# Minibinder design against a bacterial HicB family antitoxin

The target is a bacterial type II toxin-antitoxin system HicB family antitoxin.

Target sequence: MSSLHLTADLGFKNEKYHVGLSLVEFEEDNVTIIYSPALDLSGYGYTQSEAKQSFWEALHEFFRYTNNKKTLDKVLKELGWDIKGSKKKPKFNPPKDSDLVSINPLYNEIVNNKSYKVSREDVEFAY

Starting binder sequence: MPKPSPRNKLMRQLLEFIQRIIEDGDANEEVAEFFLEQLEEFSEFVGDEDLEERVRDFMREFF

Here is the predicted structure of the unmutated complex.
Amino acid sequence: MSSLHLTADLGFKNEKYHVGLSLVEFEEDNVTIIYSPALDLSGYGYTQSEAKQSFWEALHEFFRYTNNKKTLDKVLKELGWDIKGSKKKPKFNPPKDSDLVSINPLYNEIVNNKSYKVSREDVEFAY
Amino acid sequence: MPKPSPRNKLMRQLLEFIQRIIEDGDANEEVAEFFLEQLEEFSEFVGDEDLEERVRDFMREFF
Repeated sequence: MSSLHLTADLGFKNEKYHVGLSLVEFEEDNVTIIYSPALDLSGYGYTQSEAKQSFWEALHEFFRYTNNKKTLDKVLKELGWDIKGSKKKPKFNPPKDSDLVSINPLYNEIVNNKSYKVSREDVEFAY
Repeated sequence: MPKPSPRNKLMRQLLEFIQRIIEDGDANEEVAEFFLEQLEEFSEFVGDEDLEERVRDFMREFF
């Protein structure tokens, strides 16, 4: 499976990291939404393919922006991630899905009120 | 008043995310345009006049 590659063309010195994230897909009035509860981030389209592309653009911009601001670790901690290890080689642990349903009101609303699908994605990012 | 749908909440969250990046002066302009145009199209499609106006107002300021 090909990973999202957010830094390949920029020649960065940063290390690459991989996390498995659940993506939630649902439809509302003929708009398809792809949502990441762990990142509180979404994409939209009239089709699944379009929504995925929109989500990938949002994902790329999230990591680009938070790395430029040097805030990725702070933002992830605020989203409930656990970051361990050394400053040079951190270990990024996303929240469990069960914890996210309890603490994320929007995710809770989706799973209780919408017909949805869940997929697992390997997300690669630079840090 | 009825609760806004999750779709509409997420669309507003995306707008706020893009606004923050632009206001910080750190926008990838091509990507920002993509999202603003997408939000304008979808807000019109779903009939969310408040969001449509907010997107158009912000696009006028940005571009």

All structures and binding effects described here were predicted by computation, not measured in a laboratory.

## 1. Arg7Glu and Ala27Leu

Binder Arg7, in helix 1, formed salt bridges with target Glu28 and Asp29 and packed against target Val31 and Ile33, while loop residue Ala27 grazed target Arg64. The variant was expected to be a weaker binder, so the starting design remained the running best. Glu7 paired with target Lys114 but left the hydrophobic residues and sat near Glu28, probably causing repulsion. Leu27 made no lasting contact.

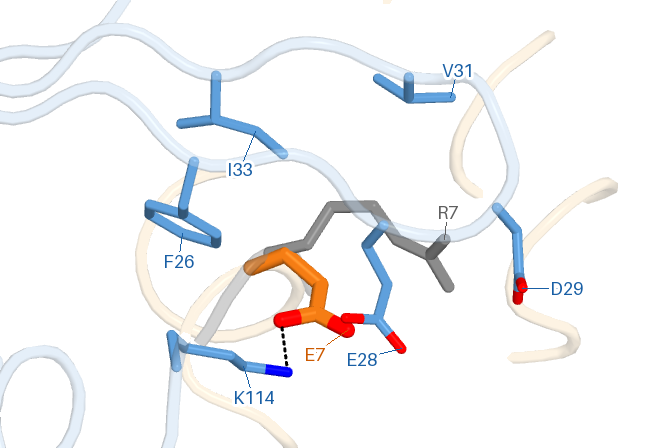
Arg7Glu near target Glu28, Asp29 and Lys114, with the old side chain gray, the new one orange and target residues blue. In every panel, a dashed line is a polar contact in that particular model; the text goes by what most predictions agree on, which may be fewer bonds.

## 2. Ser5Thr

Binder Ser5, just before helix 1, hydrogen-bonded to target Glu28. Threonine was superior by the score, and this variant became the running best. Thr5 kept the bond and also packed against Glu28, plausibly thanks to its extra methyl group.

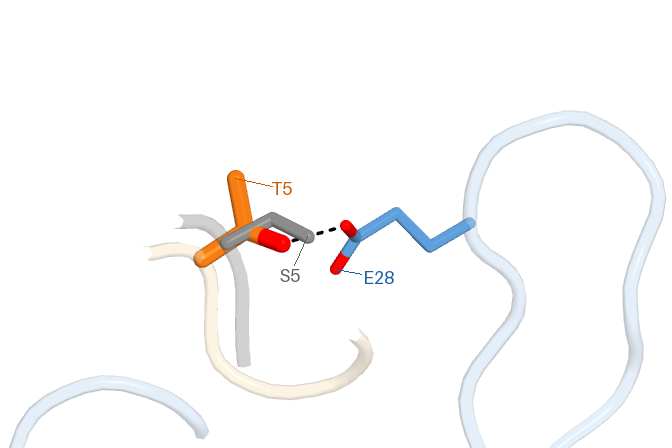
Ser5Thr beside target Glu28.

## 3. Lys9Val and Phe17Ile

In binder helix 1, Lys9 formed a salt bridge with target Glu109, and Phe17 lay against target Glu61 and Phe62. The pair was inferior by the score and was dropped. Val9 traded the bridge for packing on target Leu106, while Ile17 only brushed target Leu41. Isoleucine may be too short to replace the ring, though the mutations were not tested separately.

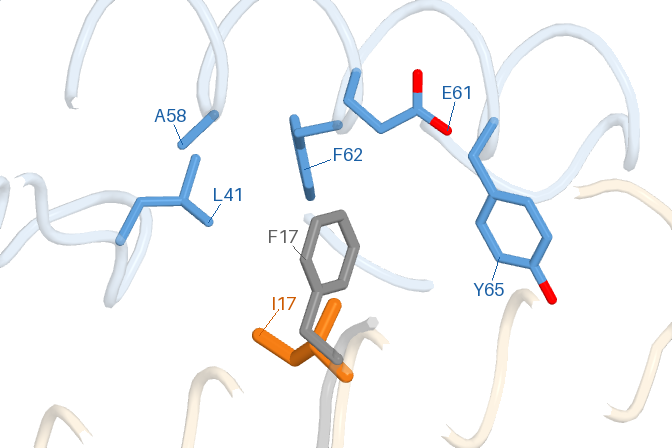
Phe17Ile among target Leu41, Glu61 and Phe62.

## 4. Arg7Leu and Asn8Gln

Binder Arg7 bridged to target Glu28 and Asp29 and rested on target Val31 and Ile33, whereas Asn8 scarcely reached Glu28. Expected to be a stronger binder, this variant became the running best. Leu7 gave up the salt bridges, kept the packing and added target Tyr44, while Gln8 stayed peripheral. The site may suit a hydrophobic side chain better than a charged one, although the gain belongs to the pair.

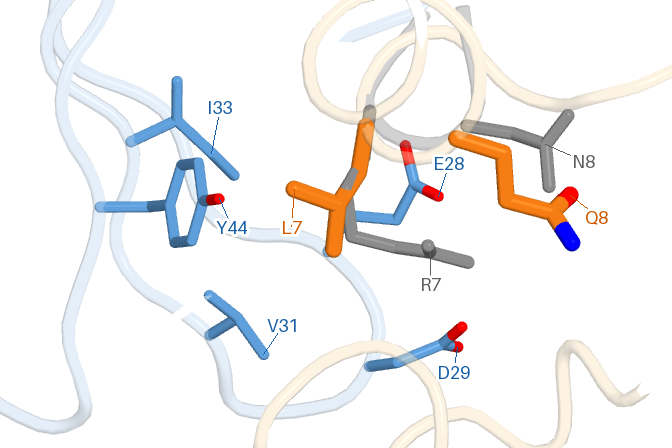
Arg7Leu and Asn8Gln with target Glu28, Val31, Ile33 and Tyr44.

## 5. Leu14Thr

Binder Leu14, in helix 1, packed against Tyr44 on a target strand. The mutation proved superior by the score and joined the running best. Thr14 hydrogen-bonded to Tyr44, suggesting that a small polar partner suits this tyrosine better than bulk alone. Binder Phe35 also gained contact with target Glu61.

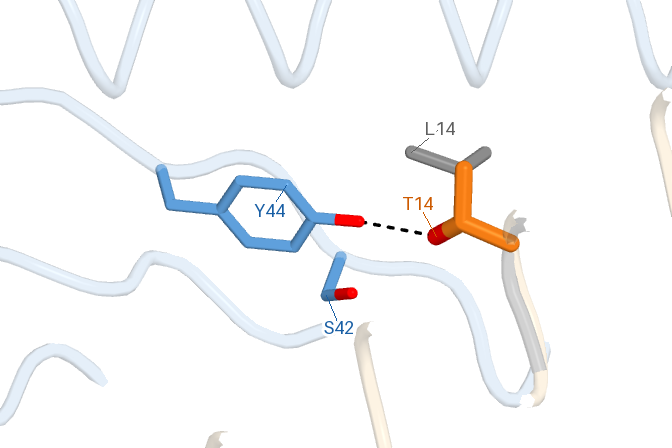
Leu14Thr near target Ser42 and Tyr44.

## 6. Glu41Asp

Binder Glu41, in helix 2, hydrogen-bonded to and packed against target Tyr46. The score was essentially unchanged, and Glu41 stayed. Asp41 preserved both interactions, so the shorter acid apparently still reached the tyrosine.

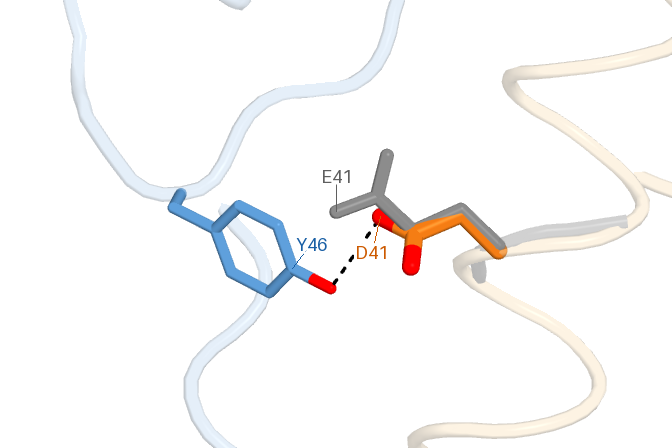
Glu41Asp beside target Tyr46.

## 7. Gln13Arg, Ile21Pro and Phe45His

Binder Gln13 lay at the fringe of target Asp40 and Leu106, Ile21 packed on target Glu61 and Tyr65, and Phe45 on target Asn30, Val31 and Tyr46. Together the mutations were expected to make a stronger binder, and all entered the running best.

Arg13 formed a salt bridge with Asp40 and packed on Leu106. Pro21 retained only Tyr65, and His45 kept Tyr46 while hydrogen-bonding to the backbone of target Asp29. The new polar interactions may have outweighed the lost packing, but no single mutation could be credited.

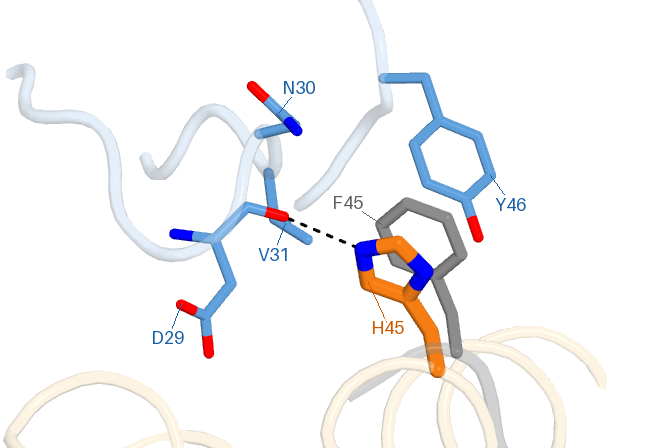
Phe45His among target Asp29, Asn30, Val31 and Tyr46.

## 8. Arg20Glu

Binder Arg20, in helix 1, made only glancing contact with target Tyr65. Reversing the charge left the score about level, and the mutation was not kept. Glu20 packed against Tyr65, but charge seemed to matter little at this edge of the interface.

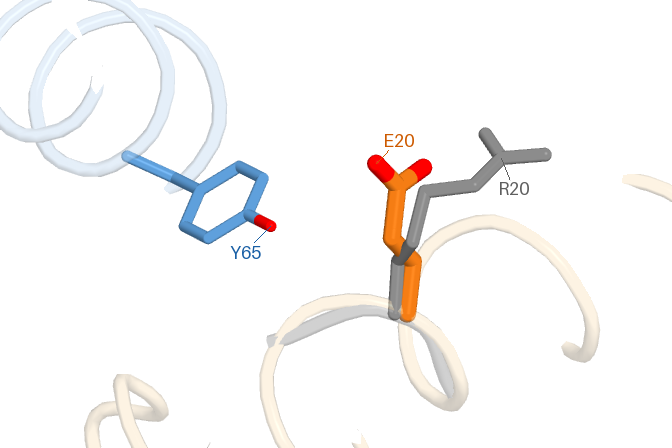
Arg20Glu beside target Tyr65.

## 9. Glu41Asp and Val46Pro

In binder helix 2, Glu41 bonded to and rested on target Tyr46, and Val46 touched target Asp29. This variant was expected to be a weaker binder and was set aside. Asp41 kept only its hydrogen bond and Pro46 still touched Asp29, but binder His45 lost its hold on Asp29 and Tyr46. Since Glu41Asp alone had been neutral in an earlier background, distortion of the helix by proline was the likelier cause.

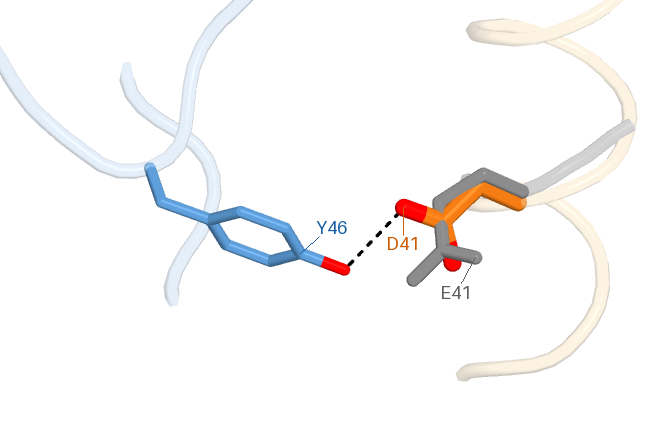
Glu41Asp next to target Tyr46.

## 10. Phe42Tyr

Binder Phe42, in helix 2, packed against target Val31, Tyr44, Gly45 and Tyr46. Tyrosine was neither superior nor inferior by the score, so Phe42 remained. Tyr42 kept that packing and added a hydrogen bond to target Glu50, which may have only repaid the cost of taking both groups out of water.

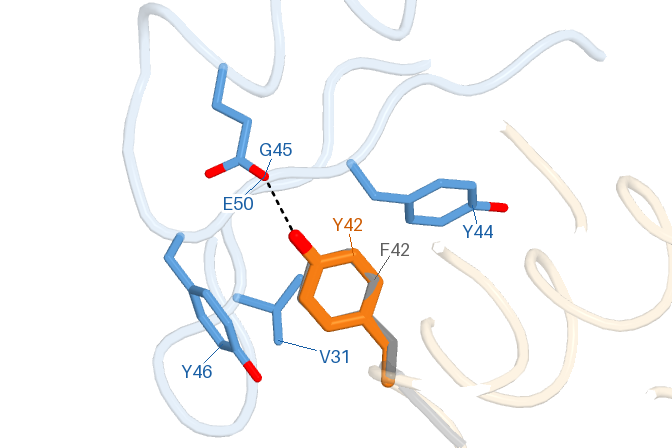
Phe42Tyr with target Val31, Tyr44, Gly45, Tyr46 and Glu50.

## 11. Leu7Ile

Binder Leu7 sat against target Glu28, Val31, Ile33 and Tyr44. The variant was expected to bind about as well, leaving the running best unchanged. Ile7 reached the same residues, suggesting that hydrophobic character mattered more here than the position of the branch.

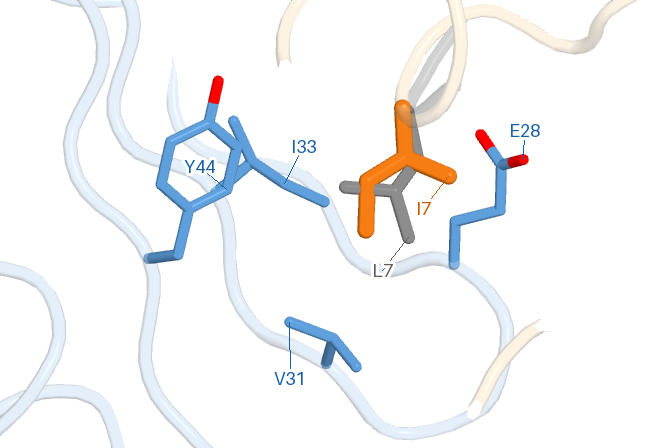
Leu7Ile against target Glu28, Val31, Ile33 and Tyr44.

## 12. Phe34Lys

Binder Phe34, in helix 2, lay across Ser54 and Glu57 on a target helix. The score hardly moved, and the mutation was not adopted. Lys34 replaced the packing with a salt bridge to Glu57, apparently an even trade on this polar surface.

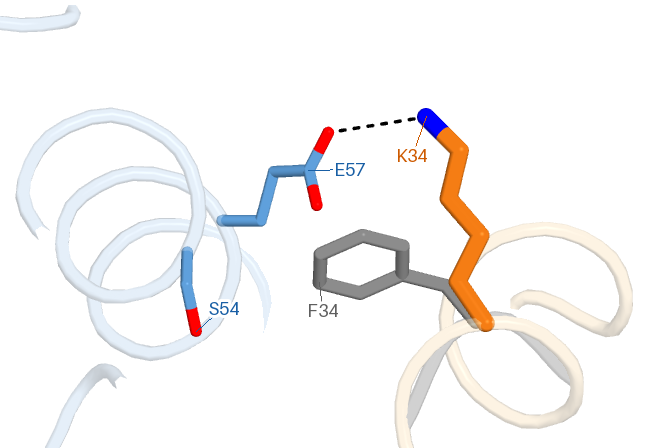
Phe34Lys near target Ser54 and Glu57.

## 13. Leu10Gln and Phe42Val

Binder Leu10 nestled among target Phe26, Tyr35, Tyr44 and Leu106, and Phe42 covered target Val31 and Tyr44 through Tyr46. By the score the variant was inferior, and it was discarded. Gln10 hydrogen-bonded to target Ser42 and the Asp40 backbone but lost Phe26 and Tyr44, while Val42 lost Gly45 and Tyr46. The new bonds probably could not make up for the reduced packing, though either mutation could have been responsible.

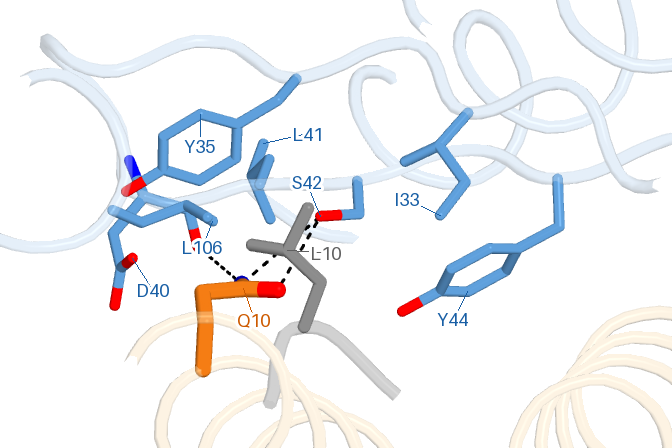
Leu10Gln among target Tyr35, Asp40, Ser42, Tyr44 and Leu106.

## 14. Lys9Ile and Glu41Gln

Binder Lys9 packed on target Leu106 and paired with target Glu109, while Glu41 bonded to and leaned on target Tyr46. No clear change in binding was expected, and the running best stood. Ile9 and Gln41 kept the packing but lost the polar interactions, and binder His45 gained a hydrogen bond to Tyr46. The Lys9 salt bridge thus looked dispensable, pointing to Phe17Ile as the likelier problem in variant 3.

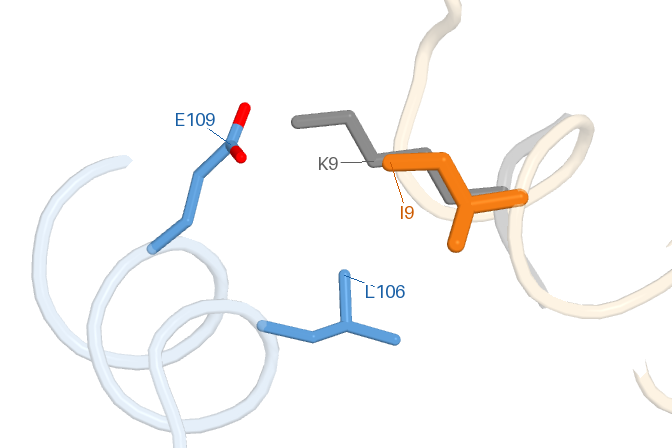
Lys9Ile near target Leu106 and Glu109.

## 15. Phe34Gln

Binder Phe34 rested on target Ser54 and Glu57. With glutamine the score was much the same, so Phe34 was retained. Gln34 only skimmed Glu57, which, together with the lysine result, suggested that the ring contributed little. In both variants binder Asn28 gained a backbone hydrogen bond to target Glu61, which may have compensated.

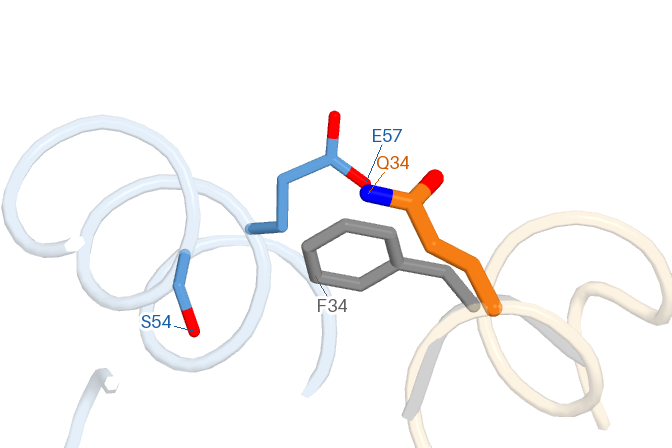
Phe34Gln near target Ser54 and Glu57.

## 16. Leu10Ile and His45Asn

Binder Leu10 packed on target Phe26, Tyr35, Tyr44 and Leu106, with a backbone hydrogen bond to Tyr44. His45 bonded to the target Asp29 backbone and lay against target Tyr46. A weaker binder was expected, and neither mutation was kept.

Ile10 lost Tyr35 and the backbone bond, and binder Leu7 and Met11 also lost interactions with Tyr44. Asn45 lost Asp29 and hardly met Tyr46. Both a poorer fit at position 10 and the missing ring at 45 may have contributed.

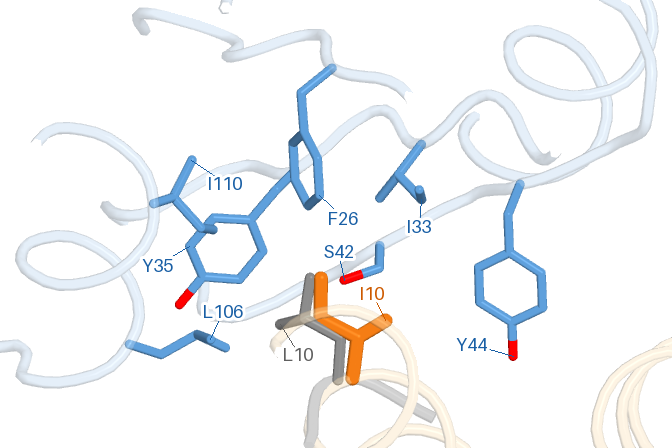
Leu10Ile among target Phe26, Tyr35, Tyr44 and Leu106.

## Final design

The overall best was variant 7, carrying Ser5Thr, Arg7Leu, Asn8Gln, Gln13Arg, Leu14Thr, Ile21Pro and Phe45His. It was far superior to the starting design by the score, and its interface was predicted with confidence.

Final binder sequence: MPKPTPLQKLMRRTLEFIQRPIEDGDANEEVAEFFLEQLEEFSEHVGDEDLEERVRDFMREFF

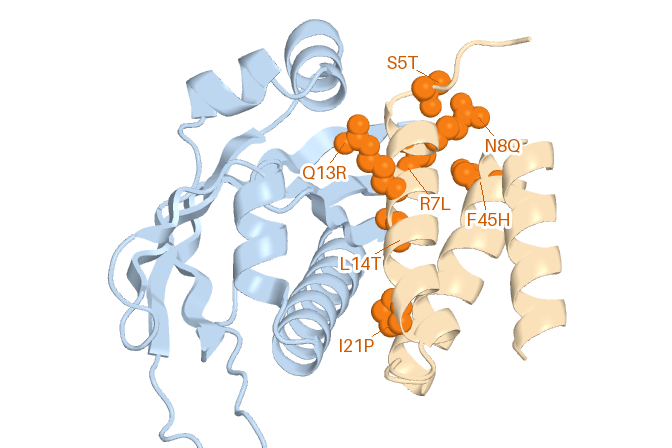
The final complex, with the target pale blue, the binder pale orange and side chains that differ from the start shown as orange spheres.

## What the target wants from a binder

The predictions favored hydrophobic packing around target Tyr44: leucine or isoleucine at binder position 7, leucine at 10, and phenylalanine or tyrosine at 42. Binder Phe17, against target Leu41, Ala58, Glu61 and Phe62, also appeared worth keeping. The evidence for Leu10 and Phe17 came only from paired mutations.

Around this core, they favored binder threonines at 5 and 14, hydrogen-bonded to target Glu28 and Tyr44. Arginine at 13, facing target Asp40, and histidine at 45, facing target Asp29, were favored as part of a group with Pro21. Binder Pro6, Met11, Asp24, Asp26, Phe35 and Gln38 also held the modelled interface but were never varied, while positions 9, 20, 34 and 41 tolerated substitution.

The predictions disfavored variants with an acid at binder position 7 beside target Glu28, smaller side chains at 17 or 42, a replacement for Leu10, or proline at 46. Each of these was seen only alongside another mutation.